# A nanobody against a MaoC-like domain

The starting design was a nanobody directed at a MaoC-like domain-containing protein from Actinomycetes. All structures and outcomes here were computed, and none was tested experimentally.

Target sequence: MTDYGSTATVFSQDDLDAFGIVSGGTGLIHTEPEYARTTSFGATLVQGIYLLAVVERQLCELVPNWADGGTISVKFVSPVKTGDEFRVHFASDPDEQNRVQIEAHAGDRVALAGTAQLPA

Starting nanobody, numbered sequentially like the target: QVQLQESGGGLVQAGGSLRLSCAASGGGSFNFKMAWFRQAPGKAREFAAGILVLSGSTDYEDSVKGRFTISRDNAKNTMYLQMNSLKPEDTAVYYCAASTTVTGPDLSRWDEYQYWGKGTQVTVSS

Folding the sequences together gives this model.
Amino acid sequence: MTDYGSTATVFSQDDLDAFGIVSGGTGLIHTEPEYARTTSFGATLVQGIYLLAVVERQLCELVPNWADGGTISVKFVSPVKTGDEFRVHFASDPDEQNRVQIEAHAGDRVALAGTAQLPA
Amino acid sequence: QVQLQESGGGLVQAGGSLRLSCAASGGGSFNFKMAWFRQAPGKAREFAAGILVLSGSTDYEDSVKGRFTISRDNAKNTMYLQMNSLKPEDTAVYYCAASTTVTGPDLSRWDEYQYWGKGTQVTVSS
Repeated sequence: MTDYGSTATVFSQDDLDAFGIVSGGTGLIHTEPEYARTTSFGATLVQGIYLLAVVERQLCELVPNWADGGTISVKFVSPVKTGDEFRVHFASDPDEQNRVQIEAHAGDRVALAGTAQLPA
Repeated sequence: QVQLQESGGGLVQAGGSLRLSCAASGGGSFNFKMAWFRQAPGKAREFAAGILVLSGSTDYEDSVKGRFTISRDNAKNTMYLQMNSLKPEDTAVYYCAASTTVTGPDLSRWDEYQYWGKGTQVTVSS
């Protein structure tokens, strides 16, 4: 039996900083905890592209030919803070074959929602 | 709504083989994961084998690893469990389970499966 561990992703400040360096997402709200503490969020926010990268990595694990034609369309519904438990849920679409509904949560809040189209 | 129907159970001598089938029907949704669970008399339902439908990735409970093989025929929307080298301790009701949702690749958690068949009895005599 494979030990899959926790289904949640928790982002550290080191994670956000490292992703900022490689992606260019280095805004103060992502990389400066002292600044972020002054905002209504109270903590640094995970870059939207980083959240999407987590979703897409999970799709690659579920769909072996994902890179050969999979497409994804998401909306960022609410921010994800450093330390939040980010969980991605996939559901097969009842009306469209090869379409998957995506809903990701930060705790109980919906953070990201959208769809993926599986490769043909 | 997904409906699951097991077949292929029966009485077999130790060392023998059986192949269980689980036909899935209903709904427009495909299943992300499917599994076989088993329940011996007086015991809790336990994971035996599972499959991620899209990738074909499989997992097995340690006591059946190497003896049981899970597979799926996408065209027939049917999952199979080939059970070889059967032992008396494999005696149980075997249940097919499926879910149209997935949160991660863990196949072994019974409470993450939405749909269940009625079960098929497997009895292995010594």

The binder lay along a target strand and its neighbouring helix. In CDR3, V102 and T100 paired backbone to backbone with target F90 and S92, while T103 hydrogen-bonded to target H89. In CDR1, F30 met target S92 and L118, and F32 covered target F90, A91, S92 and V100. CDR2 rested against target L62, P64 and L118.

## CDR1 and its neighbours at the strand

Candidate 1 examined F32->L, and predicted binding was diminished. Leucine still reached target F90, A91 and S92 but fell short of V100, and binder L52 and V102 let go of target L62. The smaller side chain may have filled this site less well. The starting design remained the current lead.

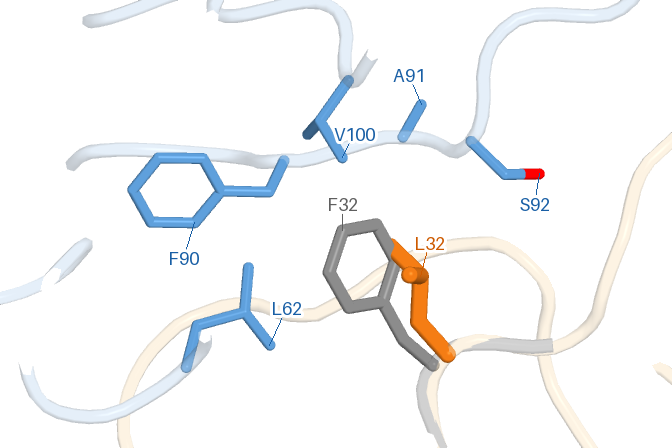
F32->L beside target F90, A91, S92 and V100, with the old side chain gray, the new one orange and target residues blue. Throughout, dashed lines are the polar contacts of just the one model drawn; the text goes by what most predictions agree on, which may be fewer bonds.

Candidate 2, G28->R/S55->A/S57->K, performed better in the prediction and became the current lead. Where glycine had grazed target P94, arginine lay against it and formed a salt bridge with D95. Binder S29 gained a hydrogen bond to the target S92 backbone. A55 touched the target more lightly than serine had, and K57 made no lasting contact. The charge pair was a plausible cause, though not isolated.

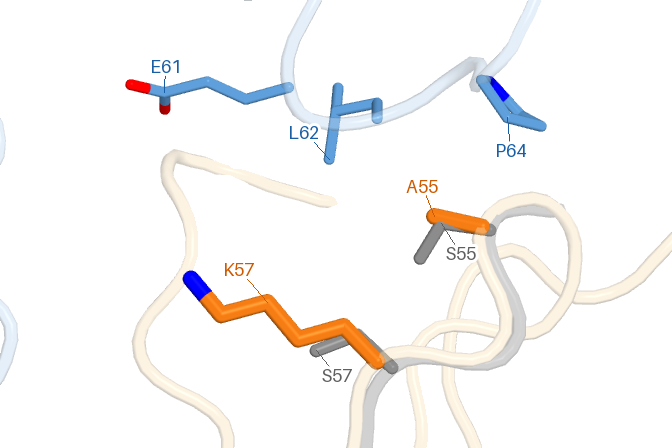
S55->A/S57->K near target E61, L62 and P64.

Per the model, candidate 3, F32->I, probably impaired recognition. Isoleucine traded the ring's contacts with target F90, A91, S92 and V100 for one with L62. Binder R28, S29 and F30 also lost contacts, suggesting that CDR1 had loosened. The edit was dropped.

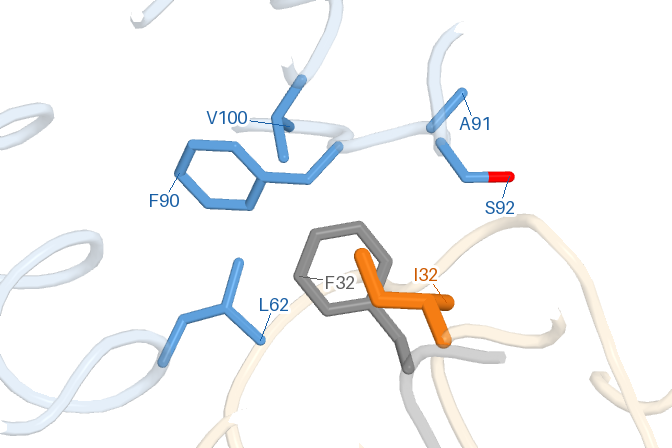
F32->I amid target L62, F90, A91, S92 and V100.

Candidate 4, R28->K/S29->Y/R109->S, was expected to lower affinity sharply. Lysine kept the positive charge but not the salt bridge to target D95. Tyrosine spread across target S92, D93 and P94 without serine's hydrogen bond, and binder position 109 lost its faint contact. The added surface apparently could not replace the polar links.

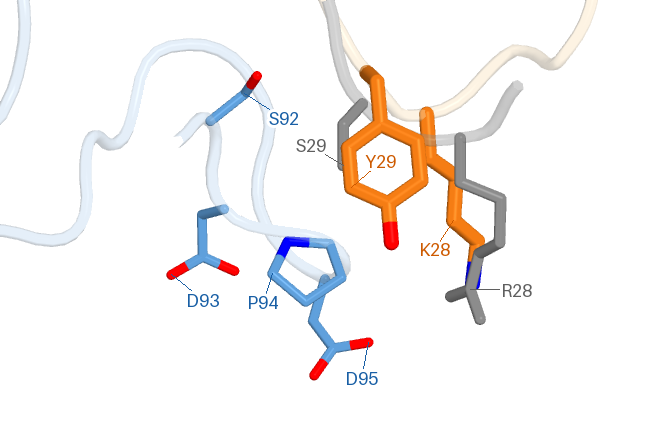
R28->K/S29->Y along target S92, D93, P94 and D95.

## CDR2 and CDR3 around the helix

For candidate 5, A55->P/G104->A, the predicted call was reduced binding. Proline sat more firmly on target L62 and P64, while A104 only skimmed the target, as glycine had. Binder R28 left target P94, and L52 left target L62. Both edits restrict the backbone, which may have shifted the loops.

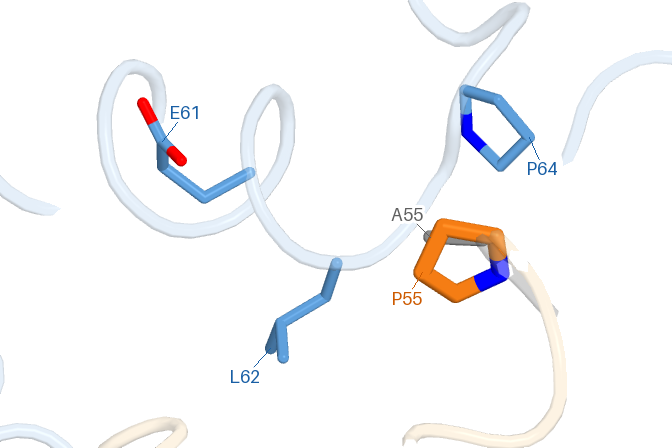
A55->P next to target E61, L62 and P64.

With candidate 6, S29->M/R109->L, modelled binding was greatly diminished. Methionine reached target D93 and P94 but gave up the hydrogen bond to S92, and binder R28 slipped off target P94. L109 remained peripheral. As in candidate 4, binder positions 29 and 109 changed together, so their effects could not be separated.

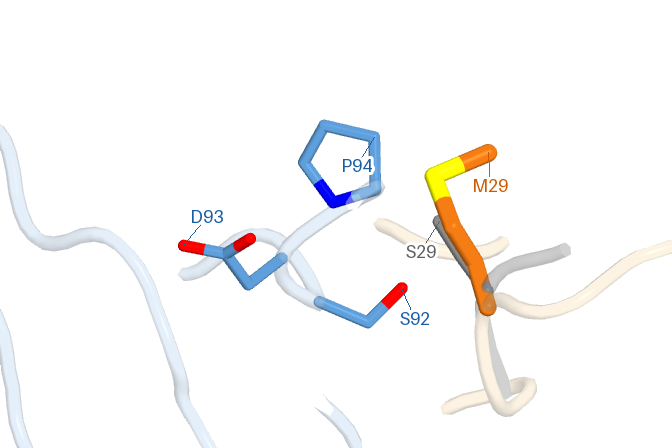
S29->M by target S92, D93 and P94.

Candidate 7, P105->L/D111->V, outperformed the current lead in the model and replaced it. Proline had made no stable contact, whereas leucine settled against target E61 and L62, extending nonpolar cover to the helix. Binder K57 now formed a salt bridge with target E61, and S29 moved its hydrogen bond to the side chain of target S92. Position 111 stayed clear of the target, making L105 the likelier contributor.

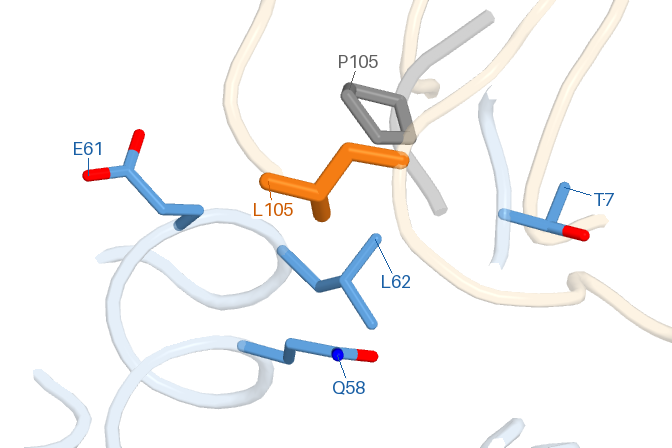
P105->L near target Q58, E61 and L62.

Candidate 8, L52->Y/G104->M/R109->N, probably weakened recognition, according to the model. Tyrosine kept leucine's contact with target L62, and N109 drifted clear. Methionine touched target T7, which binder T103 no longer did, and the backbone hydrogen bond that G104 had made with target V88 disappeared. Glycine may fit this tight spot more easily.

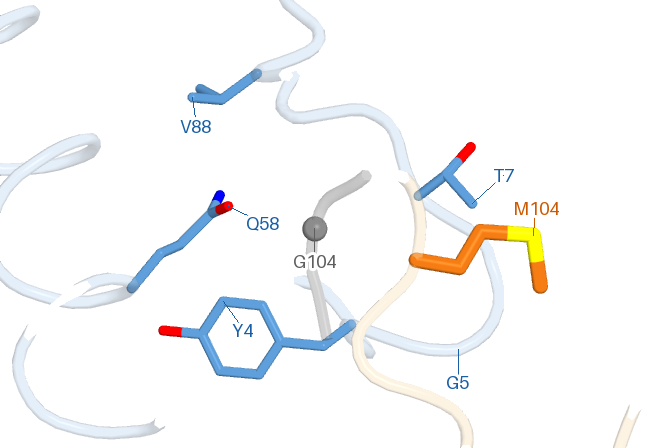
G104->M near target T7, Q58 and V88.

## CDR1 and CDR2 between helix and strand

In candidate 9, F32->I was expected to raise affinity, and it was carried forward. Isoleucine released target A91, S92 and V100 but held both L62 and F90, whereas in candidate 3 it had held only L62. Binder L54 gained target L62 and L118, and F30 moved from target L118 to Q97. The same edit had thus reversed its effect, perhaps because L105 now supported the same nonpolar patch.

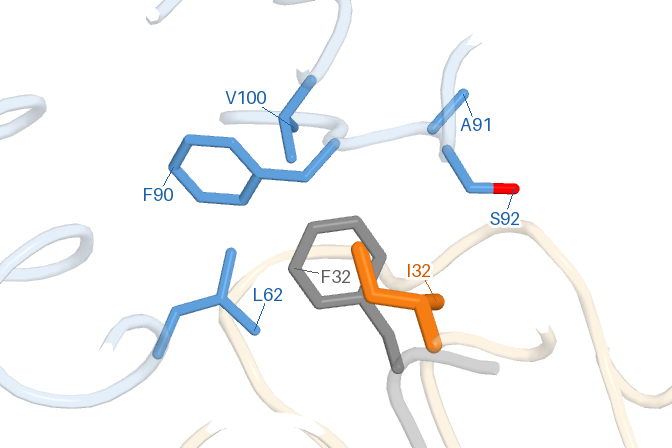
F32->I among target L62, F90, A91, S92 and V100.

For candidate 10, L54->N/A55->G/L105->H, the predicted call was much weaker binding. The model could not place this variant reliably, so its contacts were unknown. In the current lead, all three binder positions touched target L62, with L105 also reaching Q58, E61 and F90. Polar or absent side chains plausibly undermined that cluster.

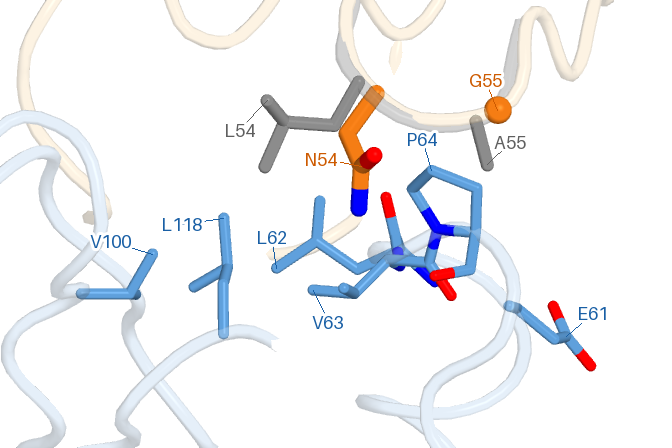
L54->N/A55->G laid onto the earlier design's pose, near target L62, P64 and L118.

Candidate 11 examined I32->Y/L54->F, and predicted binding fell steeply. No dependable binding arrangement emerged. The replaced residues had flanked target L62, and two aromatic rings may have crowded it, although phenylalanine had fitted at binder position 32 earlier.

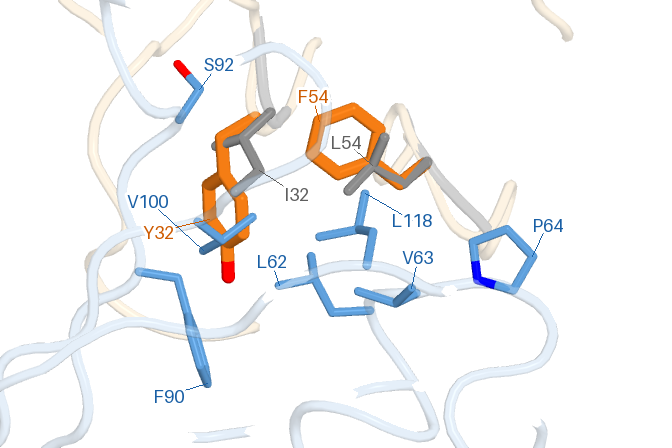
I32->Y/L54->F laid onto the earlier design's pose, around target L62, F90 and L118.

Candidate 12, S29->L/F30->Y/L105->V, performed far worse than the current lead in the prediction. Its placement was also uncertain, leaving no contacts to explain the result. The edits altered both the CDR1 residues beside target S92 and the leucine spanning helix and strand, where valine would have less reach.

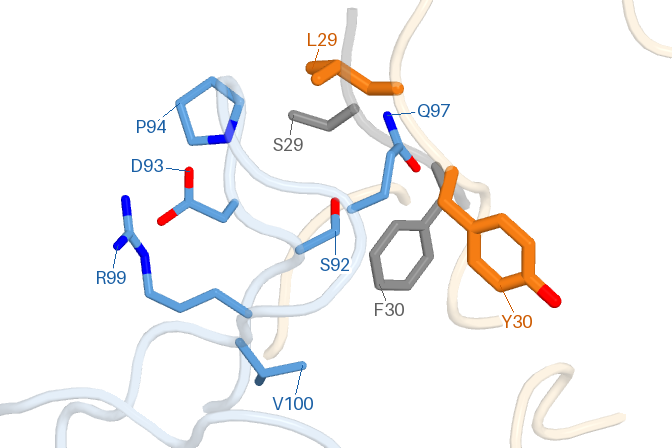
S29->L/F30->Y laid onto the earlier design's pose, beside target S92, P94 and Q97.

## The paired strand and its flanks

Per the model, candidate 13, R28->L/T100->D/V102->T, probably impaired recognition severely. Backbone pairing with target S92 and F90 survived, but leucine could not form the salt bridge to D95, and binder I32 and L54 both left target L62. Threonine also put a hydroxyl against the nonpolar ring of target F90. Backbone pairing alone appeared insufficient.

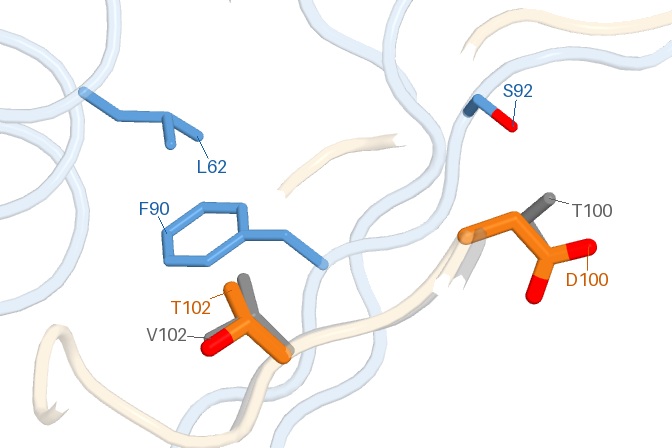
T100->D/V102->T facing target F90 and S92.

Candidate 14, T103->I, was expected to leave affinity about the same, and the current lead stayed. Isoleucine still lay against target R87 and H89, but lost T7 and the hydrogen bond to H89. That bond therefore seemed dispensable, at least with a similarly branched replacement.

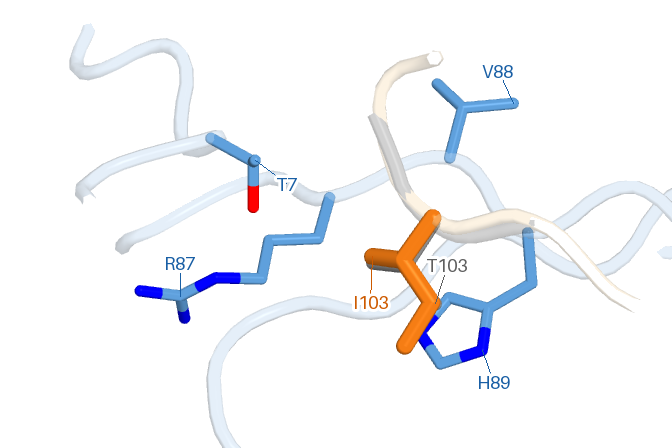
T103->I beside target T7, R87 and H89.

For candidate 15, F30->Y/L105->F, the predicted call was reduced binding. Tyrosine kept the old contacts and added a hydrogen bond to the target R99 backbone. F105 stayed on the helix, but both it and binder I32 lost target F90, and L52 lost target L62. Disturbed nonpolar packing may have outweighed the new bond.

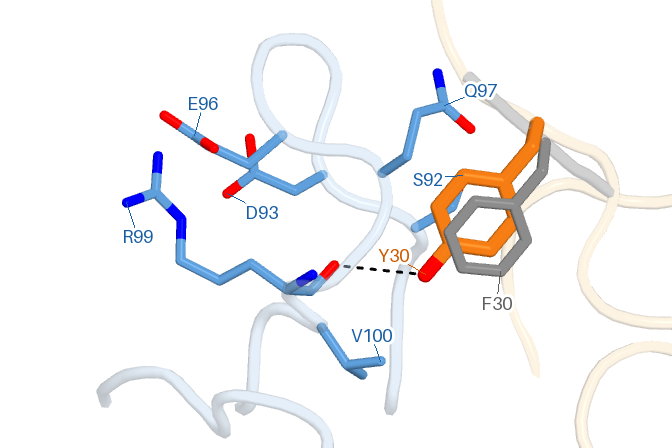
F30->Y near target S92, Q97 and R99.

Candidate 16 examined S29->N/F30->N/T103->M, and modelled binding was diminished. N29 no longer touched target S92, while N30 kept the backbone bond there but lost target Q97. M103 showed the same contacts as the tolerated isoleucine, which pointed tentatively to the CDR1 edits.

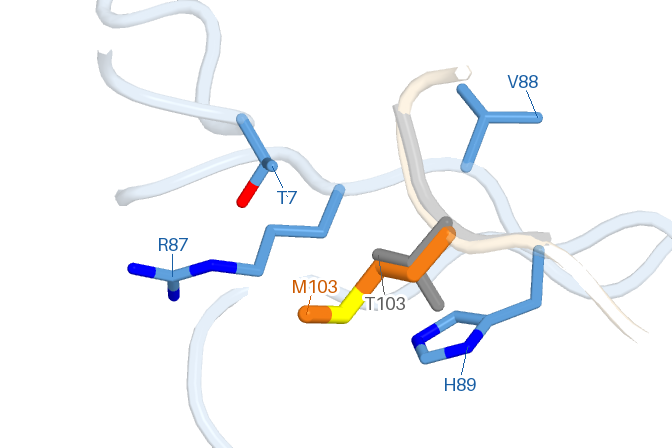
T103->M beside target T7, R87 and H89.

Candidate 17, F30->T/V102->I/T103->H, fell far below the current lead in the prediction. T30 retained only the backbone bond to target S92. I102 preserved valine's contacts, and H103 bonded to target H89 but lost T7 and R87. Binder L54 and L105 also lost target L62 and F90, respectively. The main hydrogen bonds persisted, so thinner packing was the likelier cause.

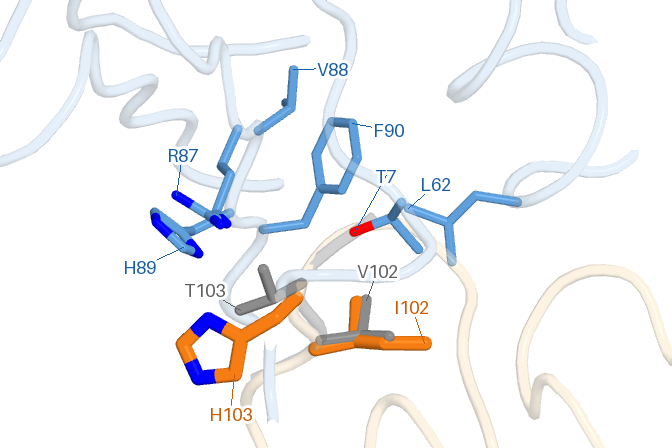
V102->I/T103->H along target R87, H89 and F90.

Per the model, candidate 18, A55->S, probably left recognition intact, and it was not adopted. Serine kept the backbone bond to target L62 and added a hydrogen bond to the backbone of E61, while losing V63 and P64. The exchange appeared roughly even.

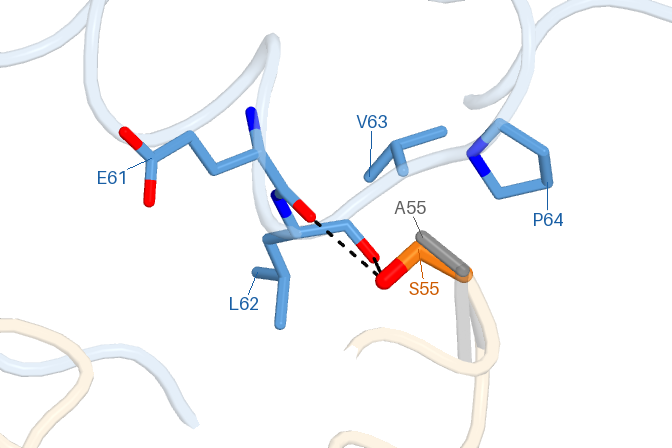
A55->S near target E61, L62, V63 and P64.

## What this surface asks of a binder

The overall best was candidate 9, carrying G28->R/F32->I/S55->A/S57->K/P105->L/D111->V. It was predicted to bind far better than the starting design, with a confidently modelled interface.

Final sequence: QVQLQESGGGLVQAGGSLRLSCAASGGRSFNIKMAWFRQAPGKAREFAAGILVLAGKTDYEDSVKGRFTISRDNAKNTMYLQMNSLKPEDTAVYYCAASTTVTGLDLSRWVEYQYWGKGTQVTVSS

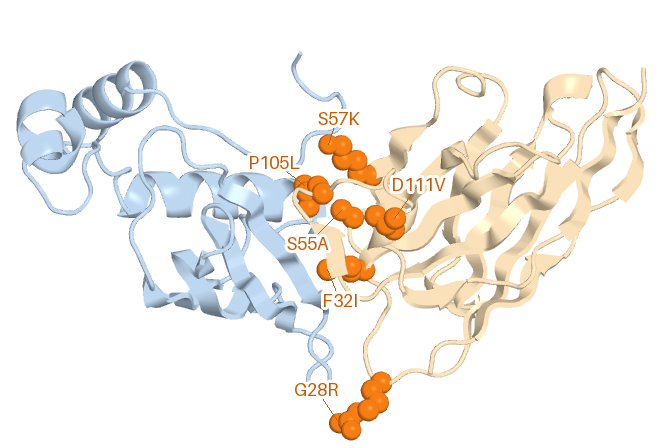
The whole final complex, with the target pale blue, the binder pale orange and side chains that differ from the start as orange spheres.

The predictions favored a CDR3 that paired with the target strand, through binder T100, V102 and G104 opposite target S92, F90 and V88. Beside it, they favored aliphatic side chains around target L62 and F90, supplied by binder I32, L52, L54, V102 and L105. Isoleucine at 32 helped only after the edits at 105 and 111 were in place.

At the edges, the preferred binder paired R28 with target D95 and K57 with target E61, and kept a small serine at 29 and phenylalanine at 30 against target S92. Binder position 55 accepted alanine or serine, and 103 accepted threonine or isoleucine.

The predictions argued against polar residues or added rings in the nonpolar cluster, larger side chains at binder positions 29 and 104, and loss of R28 or F30. Those warnings came from combined edits, so they are less certain for any single position.